# Swapping side chains in a minibinder for a MerR-type protein

Our target was the HTH merR-type domain-containing protein from Bacilli.

Target sequence: MNIKEAANLTGLSNDTIRYYERIGIIMPVPRQENGLRDFSERSINQLKFAKTMRNAGMGVESLREYVAMIYENDDSTIPARKALLLEQAELMQEKITKMQEAHDYLLFKVENYEGHMRESEQKLQ

Starting binder sequence: NNDDIKFLKRLVIRSEDLSDEEKAKTWGYLDKLDGDDDDEDFEFTDDEIERIKSILIMLLLENQ

Computed backbone of the complex, before any changes:
Amino acid sequence: MNIKEAANLTGLSNDTIRYYERIGIIMPVPRQENGLRDFSERSINQLKFAKTMRNAGMGVESLREYVAMIYENDDSTIPARKALLLEQAELMQEKITKMQEAHDYLLFKVENYEGHMRESEQKLQ
Amino acid sequence: NNDDIKFLKRLVIRSEDLSDEEKAKTWGYLDKLDGDDDDEDFEFTDDEIERIKSILIMLLLENQ
């Protein structure tokens, strides 16, 4: 299938699909005789996986390293693959903690608005 | 030159502030400058070039 069909199926733009190929997030897409890319079911699966991992917050550089090990299809890289996923989970947890603190602070402001919060507002004026 | 373009490409990949669309357009522009662009249809408007230049300047300032 062509790049327009791949974009429609994956919800990725043509630019993002080309970028993912160029930096190695997906495997090189074979070209037809006319020079146009021919996306296989495997190419579509790679694009969908990349989109999912990016939406989960995995950084581009980390995703590139992770998929490179998958594409090698070498079970000796499984410990390194797991380590990368654990690192990403730890980064996500740090963000969750900071969001929880911000959420708790906002609730505190709401609960104490009539006294403490009004004094704080005067410092901003 | 090639070393400067490779350095900028690393800044693009590592950025947490850029969307994937911004990364894709900026990377494509750097590929054209490097002469590695395989796609003849990958053209940029003047507005896109100005945005890309602003992104590259911002990345360089953040790297200081």
């Amino acid at each position: 299938m062509n790049i327009k069909e791949a974009a429609n199926l994956t919800g990725l733009s043509n630019d993002t699909i080309r970028y993912y190929e160029r930096i190695g997030i997906i495997m090189p897409v074979p070209r037809q005789e006319n020079g146009l890319r021919d996306f296989s079911e495997r190419s579509i699966n790679q694009l969908k996986f990349a989109k999912t991992m990016r939406n989960a917050g995995m950084g581009v550089e980390s995703l590139r390293e992770y998929v490179a090990m998958i594409y090698e299809n070498d079970d000796s890289t499984i410990p390194a693959r797991k380590a990368l996923l654990l690192e990403q989970a730890e980064l996500m947890q740090e963000k969750i903690t900071k969001m929880q603190e911000a959420h708790d602070y906002l609730l505190f402001k709401v609960e104490n608005y009539e006294g403490h919060m009004r004094e704080s507002e005067q410092k901003l004026q | 030159n090639n070393d400067d373009i490779k350095f900028l490409k690393r800044l693009v990949i590592r950025s947490e502030d850029l969307s994937d669309e911004e990364k894709a357009k900026t990377w494509g522009y750097l590929d054209k400058l490097d002469g590695d662009d395989d796609d003849e249809d990958f053209e940029f408007t003047d507005d896109e070039i100005e945005r890309i230049k602003s992104i590259l300047i911002m990345l360089l300032l953040e790297n200081q």

Every structure and outcome here was predicted by computation, and none was checked by experiment.

## K23R and A24G

We compared each mutant with the best design so far, the reference, which at first was the starting binder. K23R and A24G both changed the binder's second helix. Lys23 lay against target Tyr19, near the like-charged Arg54, while Ala24 rested on target Asp15 and Tyr19.

When we introduced these swaps, what we saw was looser predicted binding, so the reference stayed. Arg23 added contact with target Val60, but Gly24 hardly reached its partners, and binder Glu21 lost its hydrogen bonds to target Ser13 and Thr16. Glycine may have cost both packing and helix stability.

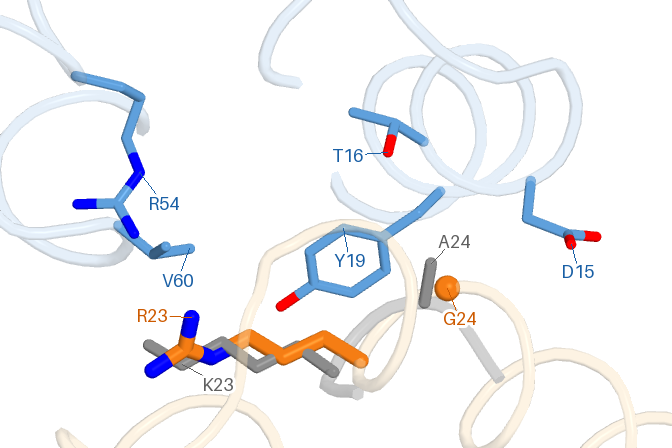
K23R and A24G near target Asp15, Tyr19, Arg54 and Val60, with old side chains gray, new ones orange and target residues blue. Throughout, dashed lines are the polar contacts of just the one model drawn; the text follows the consensus of the predictions, so the two can differ.

## W27Y and D36E

Next came W27Y and D36E. Binder Trp27, on the second helix, leaned on target Tyr19 and Ile23, and Asp36, in a binder loop, had a backbone hydrogen bond with target Arg22.

Mutant versus reference, the predicted advantage went to the mutant, and both swaps were carried forward. Tyr27 kept the old contacts and added Arg22, while Glu36 formed a salt bridge with that same arginine. A slimmer ring and a longer acid plausibly suited Arg22, although we could not divide the credit.

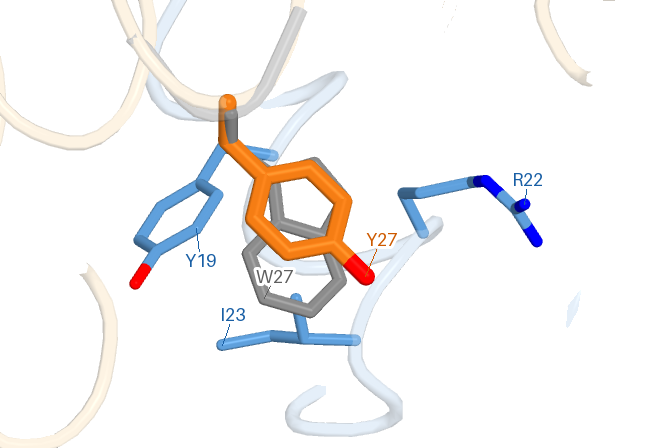
W27Y beside target Tyr19, Arg22 and Ile23.

## D31N and E36Q

D31N and E36Q turned two binder acids into amides. Both had formed salt bridges with target Arg22, and Asp31, on the second helix, had also pressed against it.

This pair underperformed the reference in predicted binding and was dropped. Asn31 and Gln36 only grazed Arg22. The likely cost was letting go of that arginine, with charge pairing and packing lost together.

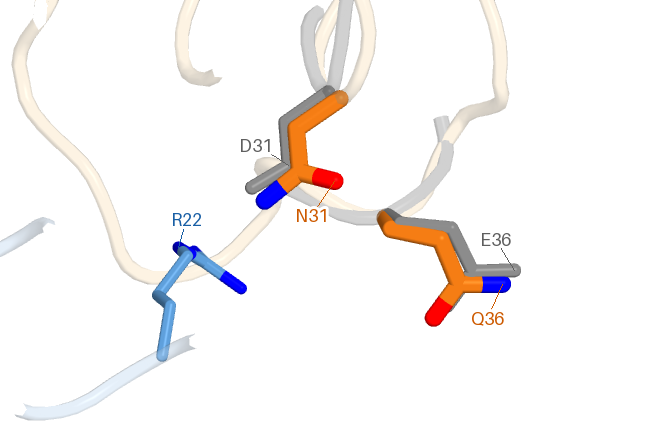
D31N and E36Q around target Arg22.

## K25R and Y27F

K25R and Y27F were conservative swaps on the second helix. Binder Lys25 paired with target Asp15, and Tyr27 touched target Tyr19, Arg22 and Ile23.

For this mutant, the computed strength of binding held about steady, and we kept the reference. Arg25 preserved the salt bridge and added packing on Asp15, while Phe27 met the same partners as tyrosine. That suggested the ring mattered more than its hydroxyl.

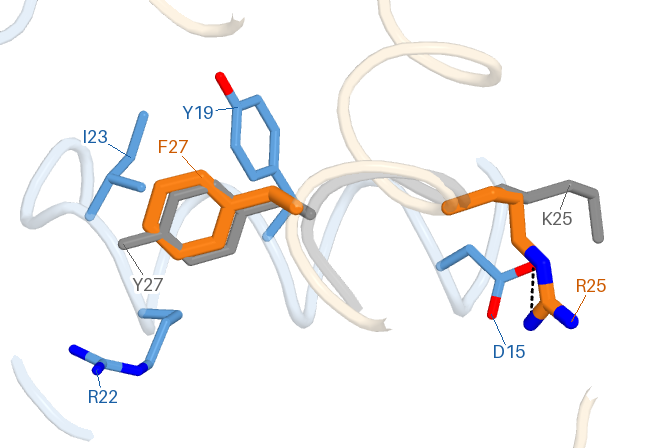
K25R and Y27F with target Asp15, Tyr19, Arg22 and Ile23.

## D20E and A24K

D20E and A24K lengthened two side chains on the same helix. Binder Asp20 lay against target Tyr20, hydrogen-bonded to it, and made a salt bridge with target Arg54. Ala24 sat on target Asp15 and Tyr19.

These swaps were expected to lower affinity sharply, and neither was kept. The mutant could not be placed reliably on the target, so we had no new contacts to read. Perhaps lysine overfilled alanine's space, or glutamate overshot aspartate's partners.

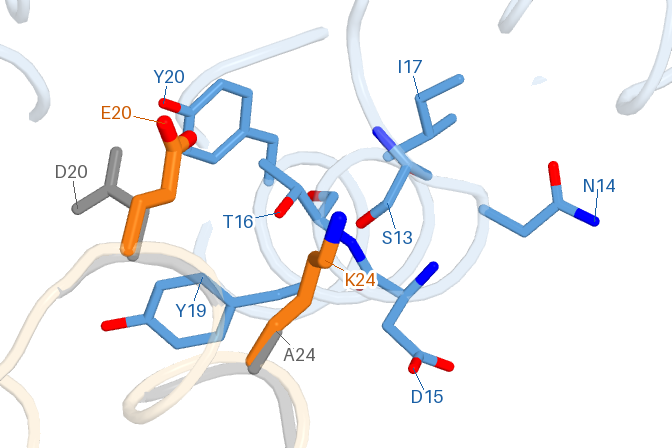
D20E and A24K laid onto the reference's pose, near target Asp15, Thr16, Tyr19 and Tyr20.

## A24L and E36L

A24L and E36L brought in two leucines. One replaced the alanine facing target Asp15 and Tyr19, the other the loop glutamate paired with target Arg22.

With these in place, we saw far looser predicted binding, and the reference stood. No trustworthy bound arrangement emerged. Leucine could not have kept the salt bridge, and its bulk may have pushed the helix away at position 24, where glycine and lysine had also accompanied losses.

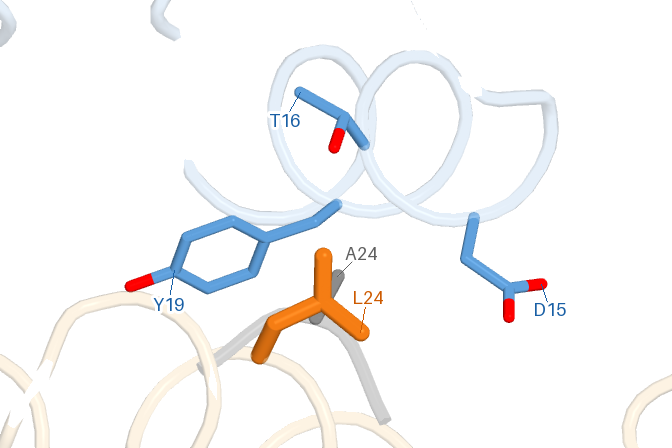
A24L next to target Asp15, Thr16 and Tyr19.

## F7Y and D31L

F7Y changed a residue on the binder's first helix with no lasting target contact. D31L replaced an acid that both touched target Arg22 and paired with its charge.

Against the reference, predicted binding was roughly a tie, so neither swap was adopted. Tyr7 found no steady partner, and Leu31 still packed against Arg22 without a salt bridge. Packing therefore seemed sufficient at position 31. The earlier amide mutant may have suffered from losing that packing, or the charge at position 36.

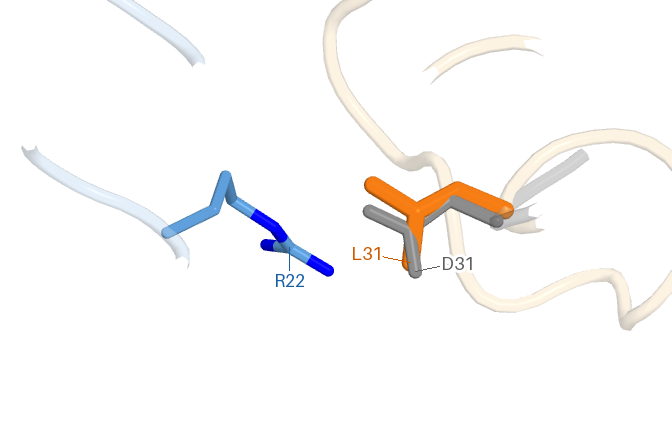
D31L beside target Arg22.

## I13F and Y27R

Then we had I13F and Y27R. Binder Ile13, on the first helix, contacted target Ile23 and Glu61, while Tyr27 covered target Tyr19, Arg22 and Ile23.

In modelled binding, this pair fell short of the reference and was set aside. Phe13 reached further, adding target Val60 and Arg64. Arg27, however, lost Ile23 and put a positive charge beside Arg22, and binder Lys23 lost touch with Val60. Repulsion and the missing ring at position 27 were plausible causes, though bulk at position 13 could have contributed.

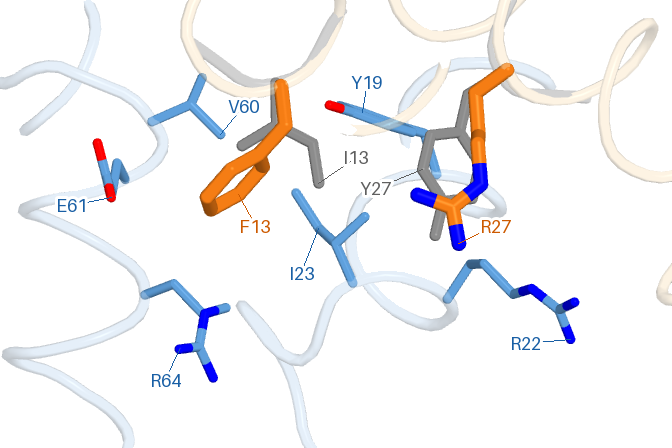
I13F and Y27R among target Tyr19, Arg22, Ile23, Val60, Glu61 and Arg64.

## D20Y and E36Q

D20Y and E36Q each removed a negative charge. Binder Asp20 had engaged target Tyr20 and Arg54, and Glu36 had engaged target Arg22.

For this mutant, predicted binding strength shrank greatly, and the reference remained. The binder's placement was too uncertain to assign contacts. Because E36Q had appeared earlier in a milder loss, suspicion fell on D20Y, whose large neutral ring could not replace a short acid's salt bridge.

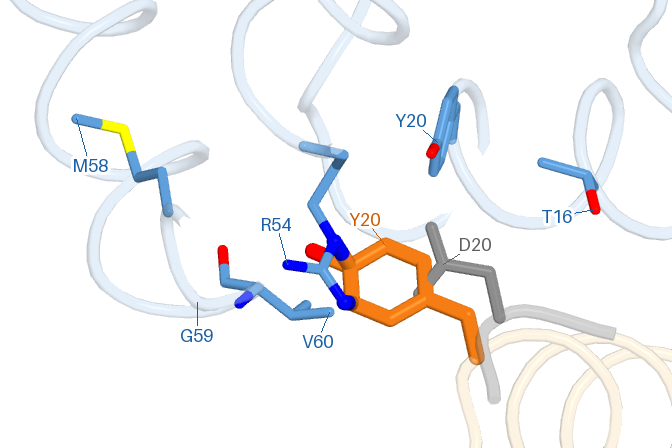
D20Y near target Thr16, Tyr20, Arg54 and Val60.

## I13V and K23A

I13V and K23A trimmed two binder side chains. Ile13 touched target Ile23 and Glu61. Lys23 lay on target Tyr19 and Val60, with its charge close to Arg54.

Together, these swaps were expected to raise affinity, and the mutant became the reference. Val13 only brushed the target, Ala23 kept contact with Tyr19, and binder Asp38 gained a salt bridge to target Arg37. So why would less packing help? Relief of the repulsion from Arg54 was one reasonable explanation, but neither swap was tested alone.

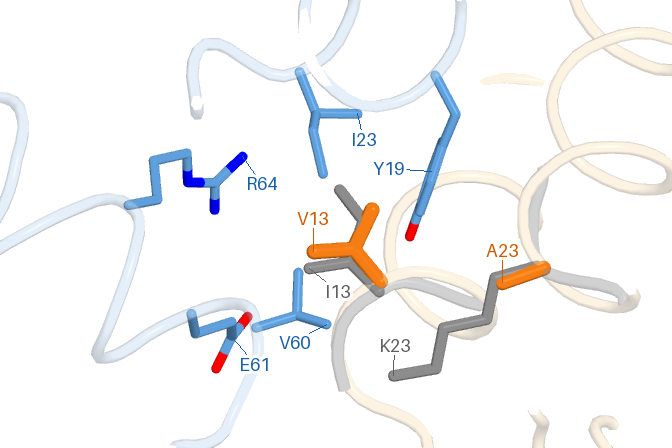
I13V and K23A with target Tyr19, Ile23, Val60, Glu61 and Arg64.

## G28L and F42V

G28L fell on the binder's second helix and F42V in the loop beyond it. In the reference, neither Gly28 nor Phe42 touched the target consistently.

Set against the reference, this mutant had the advantage in predicted binding, and we carried both swaps forward. Leu28 settled against target Asp15 and Arg18, Val42 also met Arg18, and binder Asp38 gained a backbone hydrogen bond with target Arg31. Leucine may have filled a gap and steadied the helix, while valine may have let the loop sit closer.

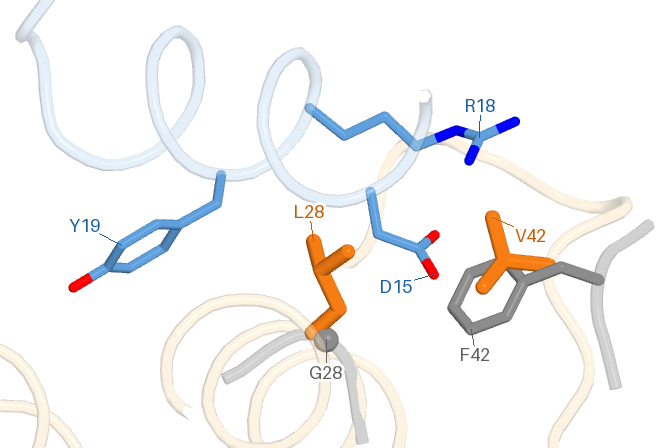
G28L and F42V beside target Asp15, Arg18 and Tyr19.

## R14A and E48D

R14A shortened a first-helix arginine that rested on target Glu61. E48D changed a third-helix residue with no regular target partner.

The pair roughly matched the reference in computed binding and was not retained. Ala14 scarcely reached Glu61, Asp48 made no steady contact, and binder Asp39 gained a salt bridge to target Arg31. Either Arg14's contact was worth little, or that gain offset its loss.

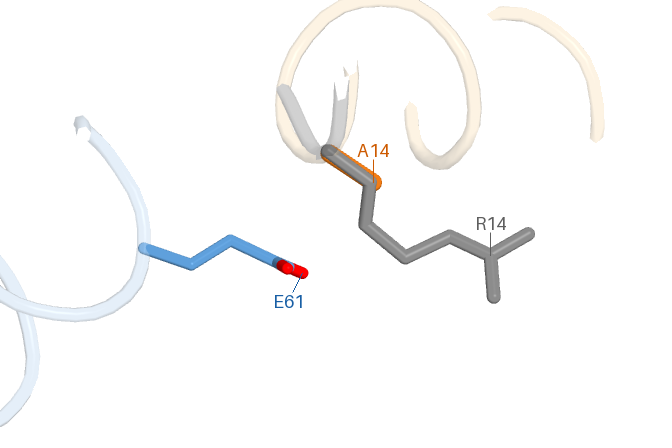
R14A opposite target Glu61.

## R14A and E21D

Here R14A again cut back the arginine on target Glu61, this time with E21D. Binder Glu21, on the second helix, hydrogen-bonded to target Ser13 near the like-charged Asp15.

For this mutant, predicted binding persisted at about the same strength, leaving the reference in place. Asp21 kept both the hydrogen bond and the unfavorable neighbor, which may explain why little changed. Ala14 only skimmed Glu61. Elsewhere, binder Val13 gained packing on target Tyr19, and Lys25 lost its packing on Asp15.

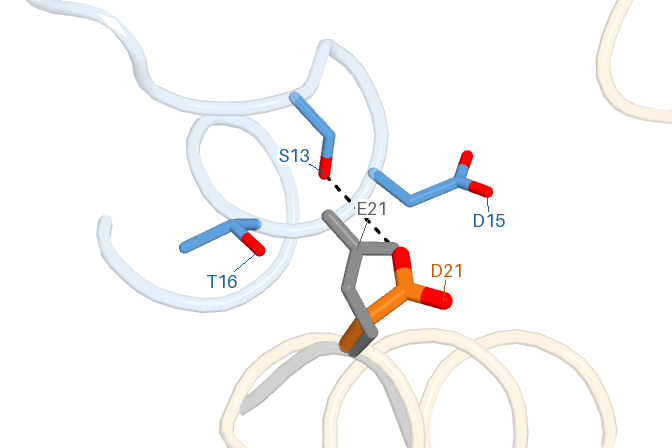
E21D near target Ser13, Asp15 and Thr16.

## K6R and E48D

K6R and E48D preserved charge on the binder's first and third helices. Neither original residue had a stable contact with the target.

These swaps were expected to leave affinity essentially intact, and the reference was unchanged. Arg6 and Asp48 did not engage the target either, so the interface presumably had little to respond to.

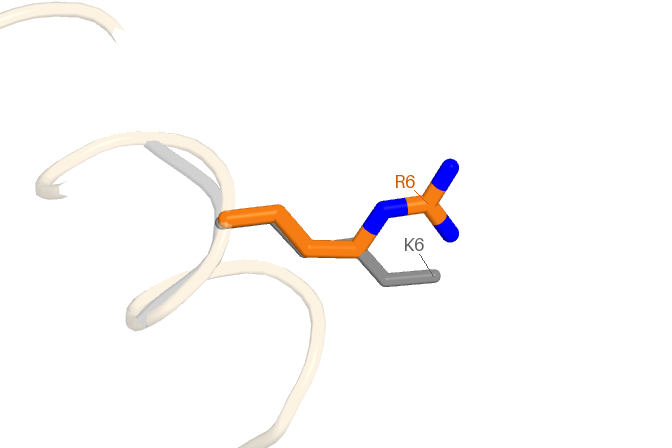
K6R, with no target residue close enough to be drawn.

## R14A and R51N

R14A and R51N removed two binder arginines. Arg14 touched target Glu61, whereas Arg51, on the third helix, had no persistent partner on the target.

When we introduced both, we saw about steady predicted binding and stayed with the reference. Ala14 made only glancing contact with Glu61, and Asn51 picked up nothing lasting. Neither positive charge appeared important for binding.

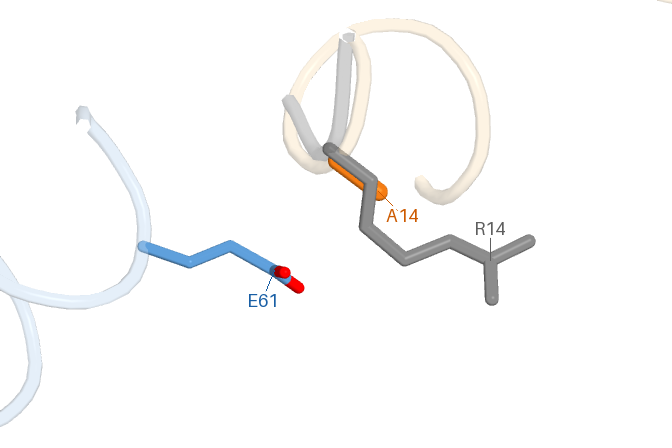
R14A alongside target Glu61.

## K6R and R14A

K6R and R14A both lay on the first helix, where Lys6 had no steady target contact and Arg14 leaned on target Glu61.

Mutant versus reference, predicted binding came out about even, so the reference held. Arg6 remained unengaged, and Ala14 hardly touched Glu61. With R14A tolerated alongside four different swaps, that arginine looked dispensable.

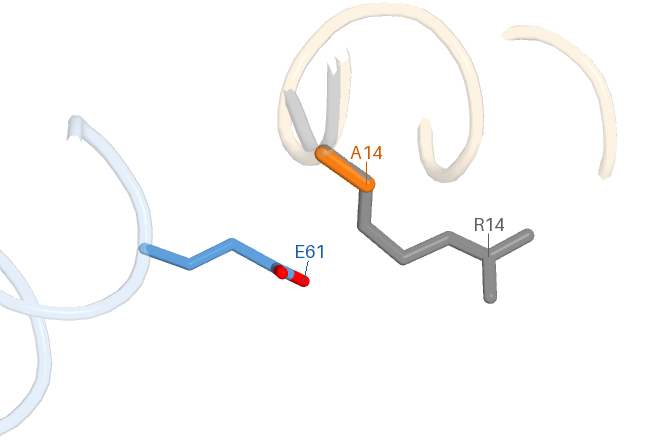
R14A shown with target Glu61.

## The design with I13V, K23A, W27Y, G28L, D36E and F42V

The best design overall carried these six swaps. It was predicted to bind far better than the starting binder, with a confidently modelled interface.

Final binder sequence: NNDDIKFLKRLVVRSEDLSDEEAAKTYLYLDKLDGEDDDEDVEFTDDEIERIKSILIMLLLENQ

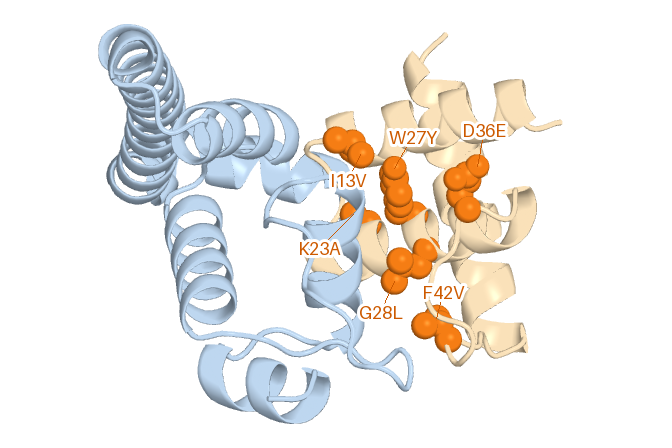
The whole final complex, with the target pale blue, the binder pale orange and side chains that differ from the start as orange spheres.

So what did this target want? Swaps always came in pairs, so the preferences at single positions remained inferences. Along the binder's second helix, the predictions favored a short acid at position 20 for target Tyr20 and Arg54, and alanines at 23 and 24 against target Tyr19. They favored tyrosine or phenylalanine at 27, across target Tyr19, Arg22 and Ile23. Leucine at 28, together with valine at loop position 42, supplied packing on target Arg18.

Around that core, the predictions favored an acidic binder loop facing the target's arginines: Glu36 for Arg22, and Asp38 and Asp39 for Arg18, Arg31 and Arg37. Binder position 31 accepted aspartate or leucine, position 25 lysine or arginine, and position 21 either acid. Valine sufficed at 13, and the swaps at 6, 7, 14, 48 and 51 seemed to matter little.

The predictions disfavored mutants with glycine or bulky residues at 24, larger side chains at 20, or a neutral residue at 36. They also argued against positive charges at 23 and 27, where the target already presented arginines of its own.